# Designing a nanobody against nucleoside 2-deoxyribosyltransferase

The target is a bacterial nucleoside 2-deoxyribosyltransferase: MAKNKVIYLSGPIMDEHLGEARAWREKAKELLRGEFKLLDPMRRKFEDHQVDSSNEIVEFDLQDIRDADIILVNYNKPSIGTSMEVFYAAHNLGKFVVAFSPFEFKDCSPWMVRYCTKILPSLESSCSYIINHFSSDIDRYE

The starting nanobody, numbered sequentially along its chain: QVQLVESGGGLVQVGGSLRLSCVVSGSVFRLPLMGWYRQAPGKRREMVADIFFTGSTSYAGSVKGRFTISRDNAKKTSYLQMNNVKPEDTGVYYCRLLTKDDYWGQGTQVTVSS

Modelled complex:
């Protein structure tokens, strides 16, 4: 049996916006309906409340990216961390990067245009794209 | 300009084996997803197999256990190993490269005869 594809959930995680960071990731889990293995970087913050090492946090996130087939990127508001994750995933590792952003293609940064395989207008459209193209057990036609 | 060139098609007997290759040439940044599709006369072009840059694969149910997709990233090449072929595997096989743009090869004919 083929294994489920692995998706890393990339996006800003800021202390004053933890609710927003968690909410879209929980919605992604709901929309993808267990058809994929999801690597949520926020899972580790519950497991190690005493770790205060930027280097360790970054290395765990980079390992998740190495393990993923698809990177799902919340680009509603660009961040340094998210942009570096997209660069690593696409430039170094050749990953399939699906970003959602409120900006039209012509208004996106050249870095985003170069490194995102697809740029879509919403989380919902991004998850639909992923399901339609990468779910197991669905006959696909072109 | 990006080009996909298939090779390895031809006549094969039922139960036999055939290996298809697809080489990507031209100016392309990365090859995140390569695939193989097929089209029999009068039918829609259907997915056979695909493979992510990571090596993660998917297969159509009708070919699981008989066909194997693989890729050589250094050579920008994907392979479709077709084993235990059946008459229903007959068709034109197309290489696909899915990036920001969607690229297709010209196709190679596979004919399964008894």

All structures and effects described here are predictions from a structural model, unverified by experiment.

## Phe29Val + Asp102Ser

Is Phe29Val + Asp102Ser a predicted upgrade or downgrade on the template, meaning the best design so far, here the starting nanobody? A downgrade.

Phe29, in the binder's CDR1, packs against the target's Arg114 and Tyr115, while the smaller valine finds no lasting partner. Serine at CDR3 position 102 removes a negative charge near the target's Glu142, but the binder's Thr99 also loses its backbone hydrogen bond to target Lys118. Lost packing may outweigh any relief from repulsion, although the substitutions cannot be judged separately here.

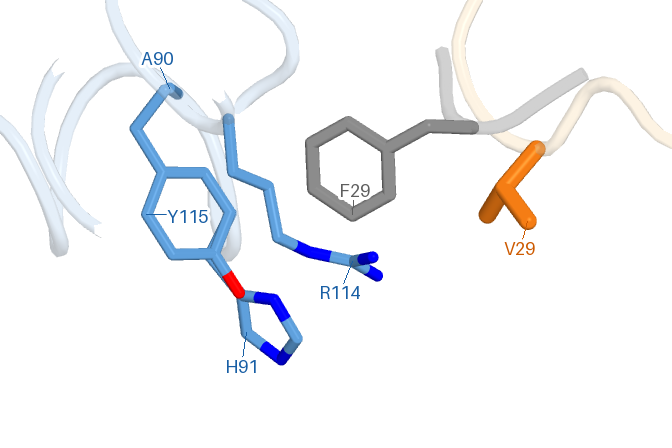
Phe29Val near target Arg114 and Tyr115, with the old side chain gray, the new one orange and target residues blue. In every panel, a dashed line is a polar contact in that particular model; the discussion ignores those that don't recur across predictions.

## Asp50Glu

Does Asp50Glu reduce the binder's predicted affinity? Yes, it seems to fall.

Asp50, in CDR2, forms a salt bridge with the target's Arg140. Glutamate keeps the charge but loses the bridge, only grazing target His133 and Phe134, and the binder's Thr99 again lets go of Lys118. One extra methylene apparently puts the carboxylate in the wrong place.

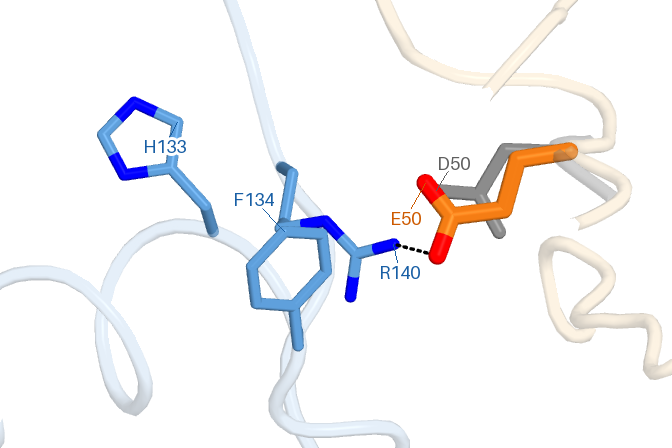
Asp50Glu with target His133, Phe134 and Arg140.

## Pro32Ser + Leu98Tyr

If Pro32Ser + Leu98Tyr went into the binder, would the modelled complex be more or less stable? Much less stable.

In the template, Pro32 of CDR1 and Leu98 of CDR3 both rest on Phe96, in a target strand. The variant has no reliable pose, so its contacts are unknown. Adding hydroxyl groups and a bulky ring may disturb this hydrophobic patch, but either substitution could be responsible.

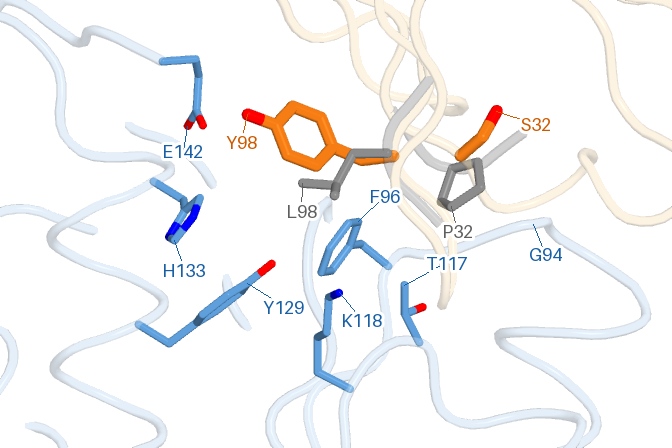
Pro32Ser + Leu98Tyr laid onto the template's pose, near target Phe96, Tyr129 and His133.

## Ser56Tyr + Leu98Glu

Is Ser56Tyr + Leu98Glu expected to bind better or worse than the template? Far worse.

Ser56, in CDR2, only brushes the target's Lys5 and Asp69, and tyrosine needs much more room. Glutamate at 98 would place a charge where leucine covers the target's Phe96, which is usually costly. With no dependable pose for the variant, both explanations remain inferences.

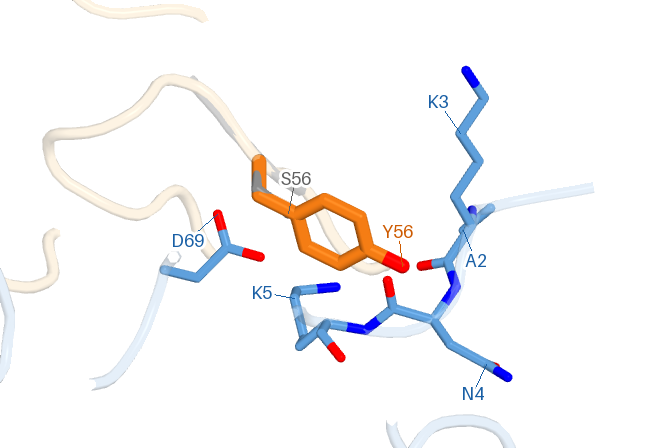
Ser56Tyr laid onto the template's pose, near target Lys3, Lys5 and Asp69.

## Ser56Asp + Leu98Arg

How might Ser56Asp + Leu98Arg affect recognition of the target? Predicted recognition suffers badly.

Aspartate at 56 could be drawn to the target's Lys5 or repelled by its Asp69, and arginine replaces the leucine on target Phe96 with a long, positive side chain. No convincing pose emerges. Neither charge has fared well at 98, though position 56 changes alongside it each time.

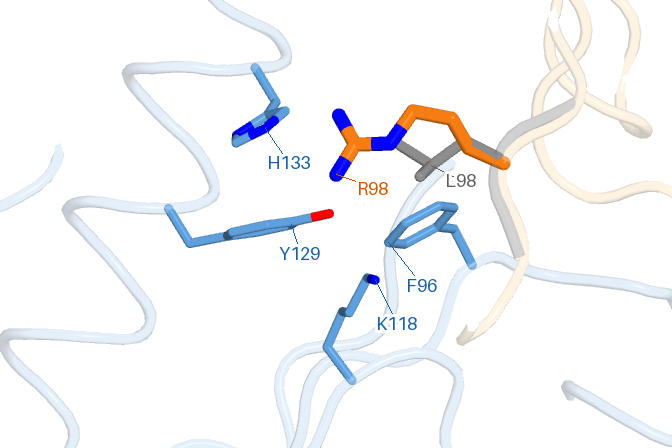
Leu98Arg laid onto the template's pose, near target Phe96, Lys118 and His133.

## Phe29Ile

For predicted binding, is Phe29Ile a step up or a step down? A step down.

Where phenylalanine packs against the target's Arg114 and Tyr115, isoleucine just skims Arg114. The binder's Lys100 also loses its hydrogen bond to the backbone of target Cys116. This substitution stands alone and agrees with the valine variant: hydrophobicity seems insufficient here without the ring's reach and flat face.

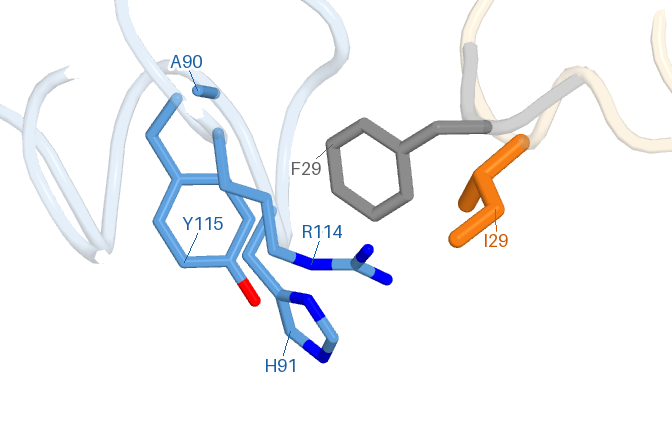
Phe29Ile beside target Arg114 and Tyr115.

## Phe52Gly

Does Phe52Gly lower the computed affinity? Yes, sharply.

Phe52, in CDR2, nestles among the target's Lys5, Asp69, Ile70, Phe96 and Phe134. Glycine removes the entire side chain, and the binder no longer settles into a credible pose. The ring probably anchors the interface by filling a largely hydrophobic site.

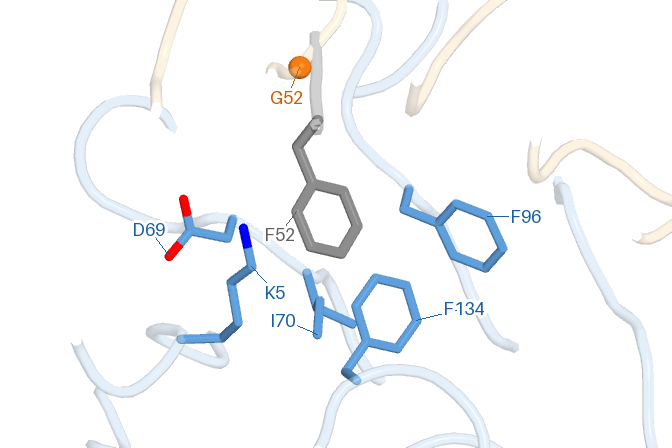
Phe52Gly among target Lys5, Asp69, Ile70, Phe96 and Phe134.

## Thr54Asp + Leu98Ile

Would Thr54Asp + Leu98Ile make the predicted complex more or less stable? Considerably less stable.

Thr54, in CDR2, packs against the target's Lys95, so aspartate might seem a natural partner, but it gives up threonine's methyl group. Isoleucine keeps position 98 hydrophobic while branching closer to the backbone, which could spoil the fit on target Phe96. The variant's pose is too uncertain to tell which matters.

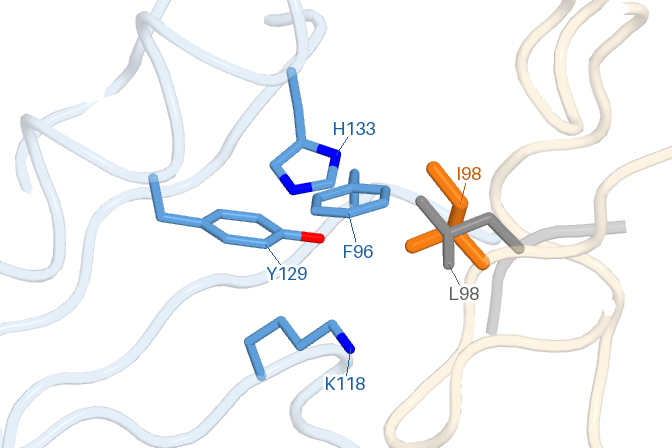
Leu98Ile near target Phe96, Tyr129 and His133.

## Pro32Asn + Phe52Gln

Does Pro32Asn + Phe52Gln leave the modelled binding better or worse? Worse.

Both original residues touch the target's Phe96, and both become polar amides. No trustworthy pose results. Given the glycine variant, losing the Phe52 ring is a plausible cause, but this pair cannot show what asparagine at 32 does by itself.

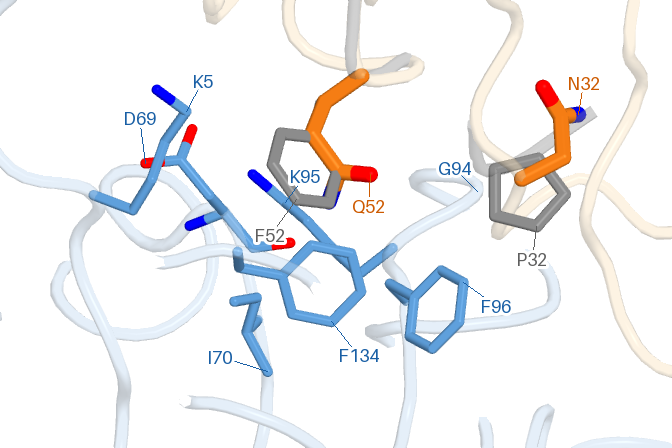
Pro32Asn + Phe52Gln laid onto the template's pose, near target Ile70, Phe96 and Phe134.

## Arg30Thr + Ser56Gln

What does Arg30Thr + Ser56Gln do to recognition? It is predicted to deteriorate greatly.

Arg30, in CDR1, hydrogen-bonds to the target's backbone at Ala90 and His91, which threonine is probably too short to reach. Glutamine enlarges position 56 beside target Lys5 and Asp69. The pose is again unresolved. Every variant replacing Ser56 has fared poorly, so space there may be tight, but each carries a second substitution.

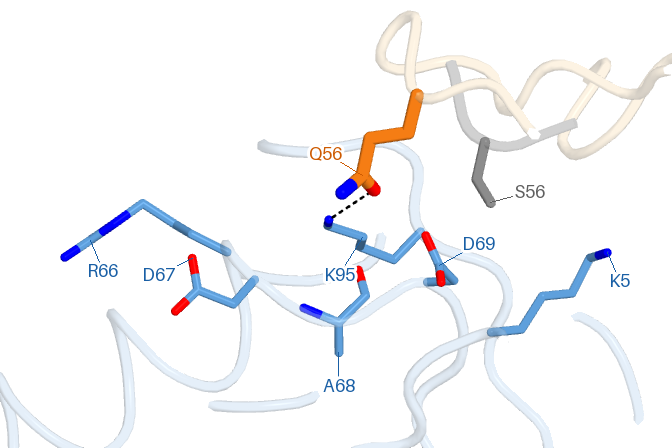
Ser56Gln near target Lys5, Asp69 and Lys95.

## Arg30Asn + Pro32Asn

Is Arg30Asn + Pro32Asn a predicted upgrade or downgrade? An upgrade, and it becomes the template.

Asn30 gives up arginine's hydrogen bonds and only grazes the target's Thr117. Asn32 still packs on target Phe96 and adds hydrogen bonds to the backbone of Gly94 and Lys95.

The whole pose shifts. The binder's Phe29 trades target Tyr115 for Thr117, its Met47 meets Ser136, and its Asp50 now forms a salt bridge with Lys5. Meanwhile, binder Leu33 leaves Phe96 and binder Tyr37 leaves Glu142. The gain may come from this reseating, and neither substitution can take sole credit. Evidently, though, Arg30 and Pro32 are replaceable.

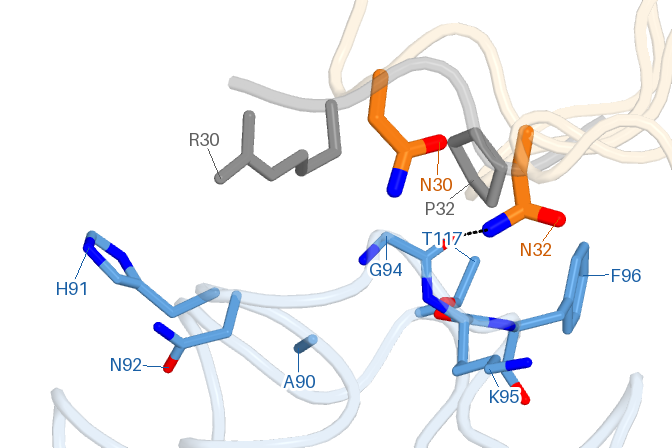
Arg30Asn + Pro32Asn near target Ala90, His91, Gly94, Lys95, Phe96 and Thr117.

## Phe53Gly

Does Phe53Gly reduce the expected affinity? No, it seems steady, and the template keeps its phenylalanine.

Phe53, in CDR2, lies against Gly94 in a target loop, whereas glycine makes no lasting contact. That packing apparently contributes little. Compare its neighbor Phe52: the same substitution has very different consequences depending on what surrounds the ring.

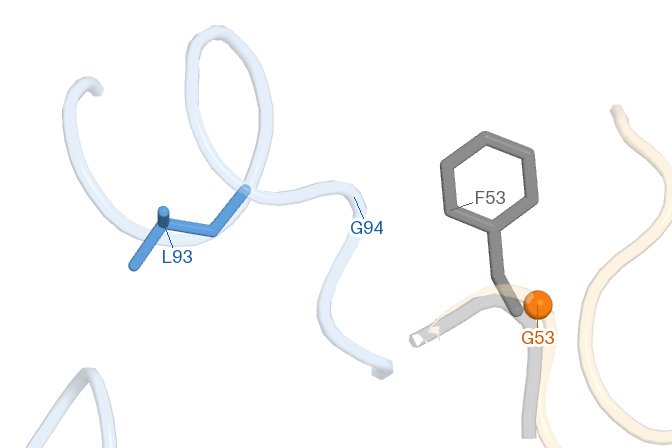
Phe53Gly beside target Leu93 and Gly94.

## Asn32Gly

With Asn32Gly, is the modelled complex more or less stable? More stable, so this variant is the new template.

Glycine gives up asparagine's hydrogen bonds to the target's Gly94 and Lys95 backbone and hardly touches Phe96. Elsewhere, however, the binder's Phe52 gains packing on Phe96, and Arg96 of its CDR3 gains a hydrogen bond to target His133. A small, flexible residue at 32 may let these neighbors sit better, repaying the loss of its own contacts.

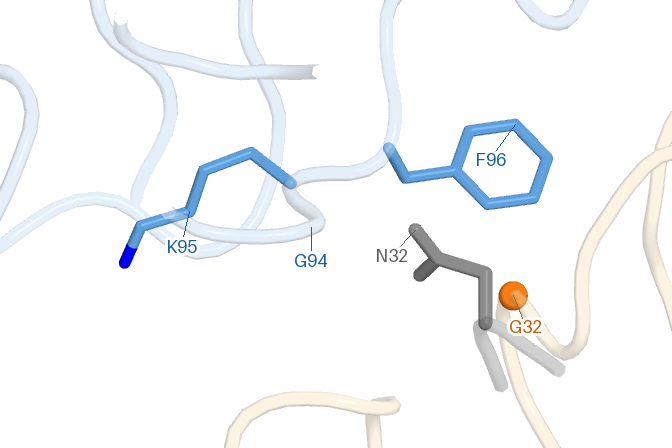
Asn32Gly beside target Gly94, Lys95 and Phe96.

## Asp50Lys

Should we expect Asp50Lys to bind better or worse than the template? Much worse.

The binder's Asp50 now pairs with the target's Lys5. Lysine reverses the charge, presumably turning attraction into repulsion, and no reliable pose remains. Together with the glutamate variant in the earlier pose, this suggests that position 50 needs both a negative charge and a short side chain.

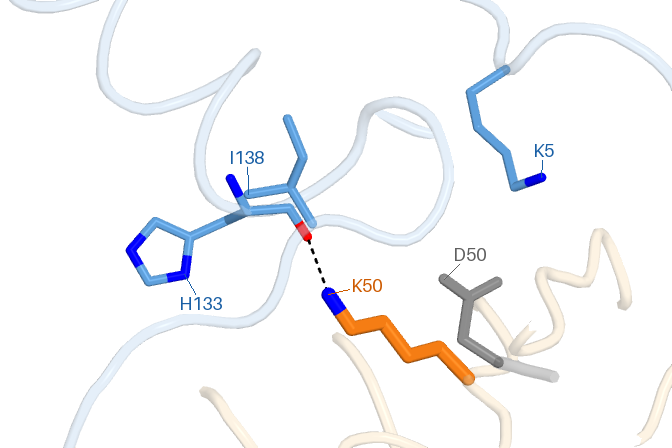
Asp50Lys near target Lys5, His133 and Ile138.

## Asn30Arg + Phe52Leu

And how does Asn30Arg + Phe52Leu affect predicted recognition? Recognition suffers, and the template stays.

The restored arginine packs on the target's Ala90 and hydrogen-bonds to the backbone of Arg114. Leucine at 52 keeps contact with target Lys5, Phe96 and Phe134 but misses Asp69 and Ile70.

The pose slides partly back toward the original. Binder Phe29 leaves target Cys116 and Thr117 for Tyr115, binder Tyr37 and Arg44 regain Glu142 and Tyr141, and the Asp50 bridge to Lys5 breaks. Arginine may favor the older seating, or leucine may underfill the site, or both.

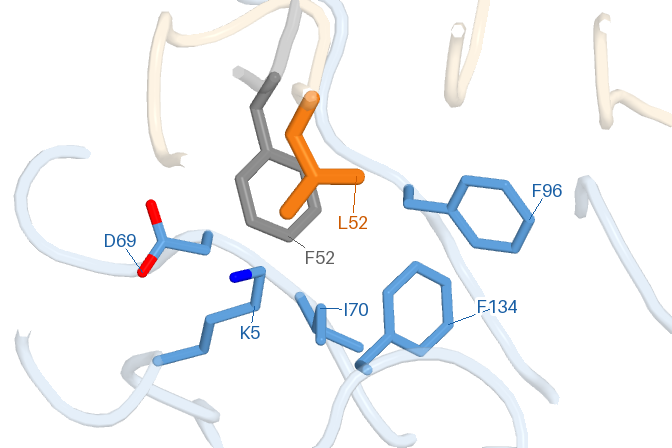
Phe52Leu among target Lys5, Asp69, Ile70, Phe96 and Phe134.

## What the target wants from a binder

The best design carries Arg30Asn + Pro32Gly relative to the start, and is predicted to bind far better, with a confidently modelled interface: QVQLVESGGGLVQVGGSLRLSCVVSGSVFNLGLMGWYRQAPGKRREMVADIFFTGSTSYAGSVKGRFTISRDNAKKTSYLQMNNVKPEDTGVYYCRLLTKDDYWGQGTQVTVSS

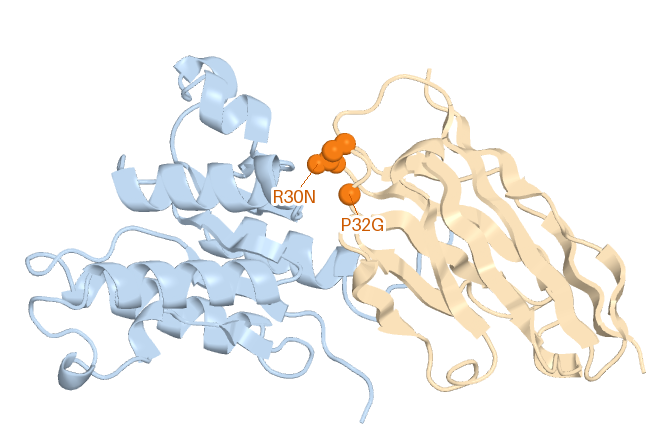
The final complex, with the target pale blue, the binder pale orange and the side chains of Arg30Asn + Pro32Gly as orange spheres.

The predictions favor hydrophobic cover for the target's Ile70, Phe96 and Phe134, centered on an aromatic ring at binder position 52. Leu98 extends that cover over target Phe96, His133 and Phe134. Every variant replacing it fares much worse, although always with another substitution present. A second ring, Phe29, is preferred to branched aliphatic side chains and ends up against target Arg114, Cys116 and Thr117. The ring at 53 appears dispensable.

Around this core, they favor short polar residues: binder Asp50 and Ser58 facing target Lys5, Ser56 hydrogen-bonding to Lys3 and Asp69, and Thr54 resting on Lys95. From CDR3, Arg96 hydrogen-bonds to target His133, and the Lys100 backbone to Lys118. In CDR1, the preferred combination is asparagine at 30 with glycine at 32, which touch little themselves but seem to let the rest fit.

The predictions argue against losing the rings at 29 and 52 or lengthening or reversing the charge at 50, and more tentatively against replacing Leu98 or enlarging Ser56.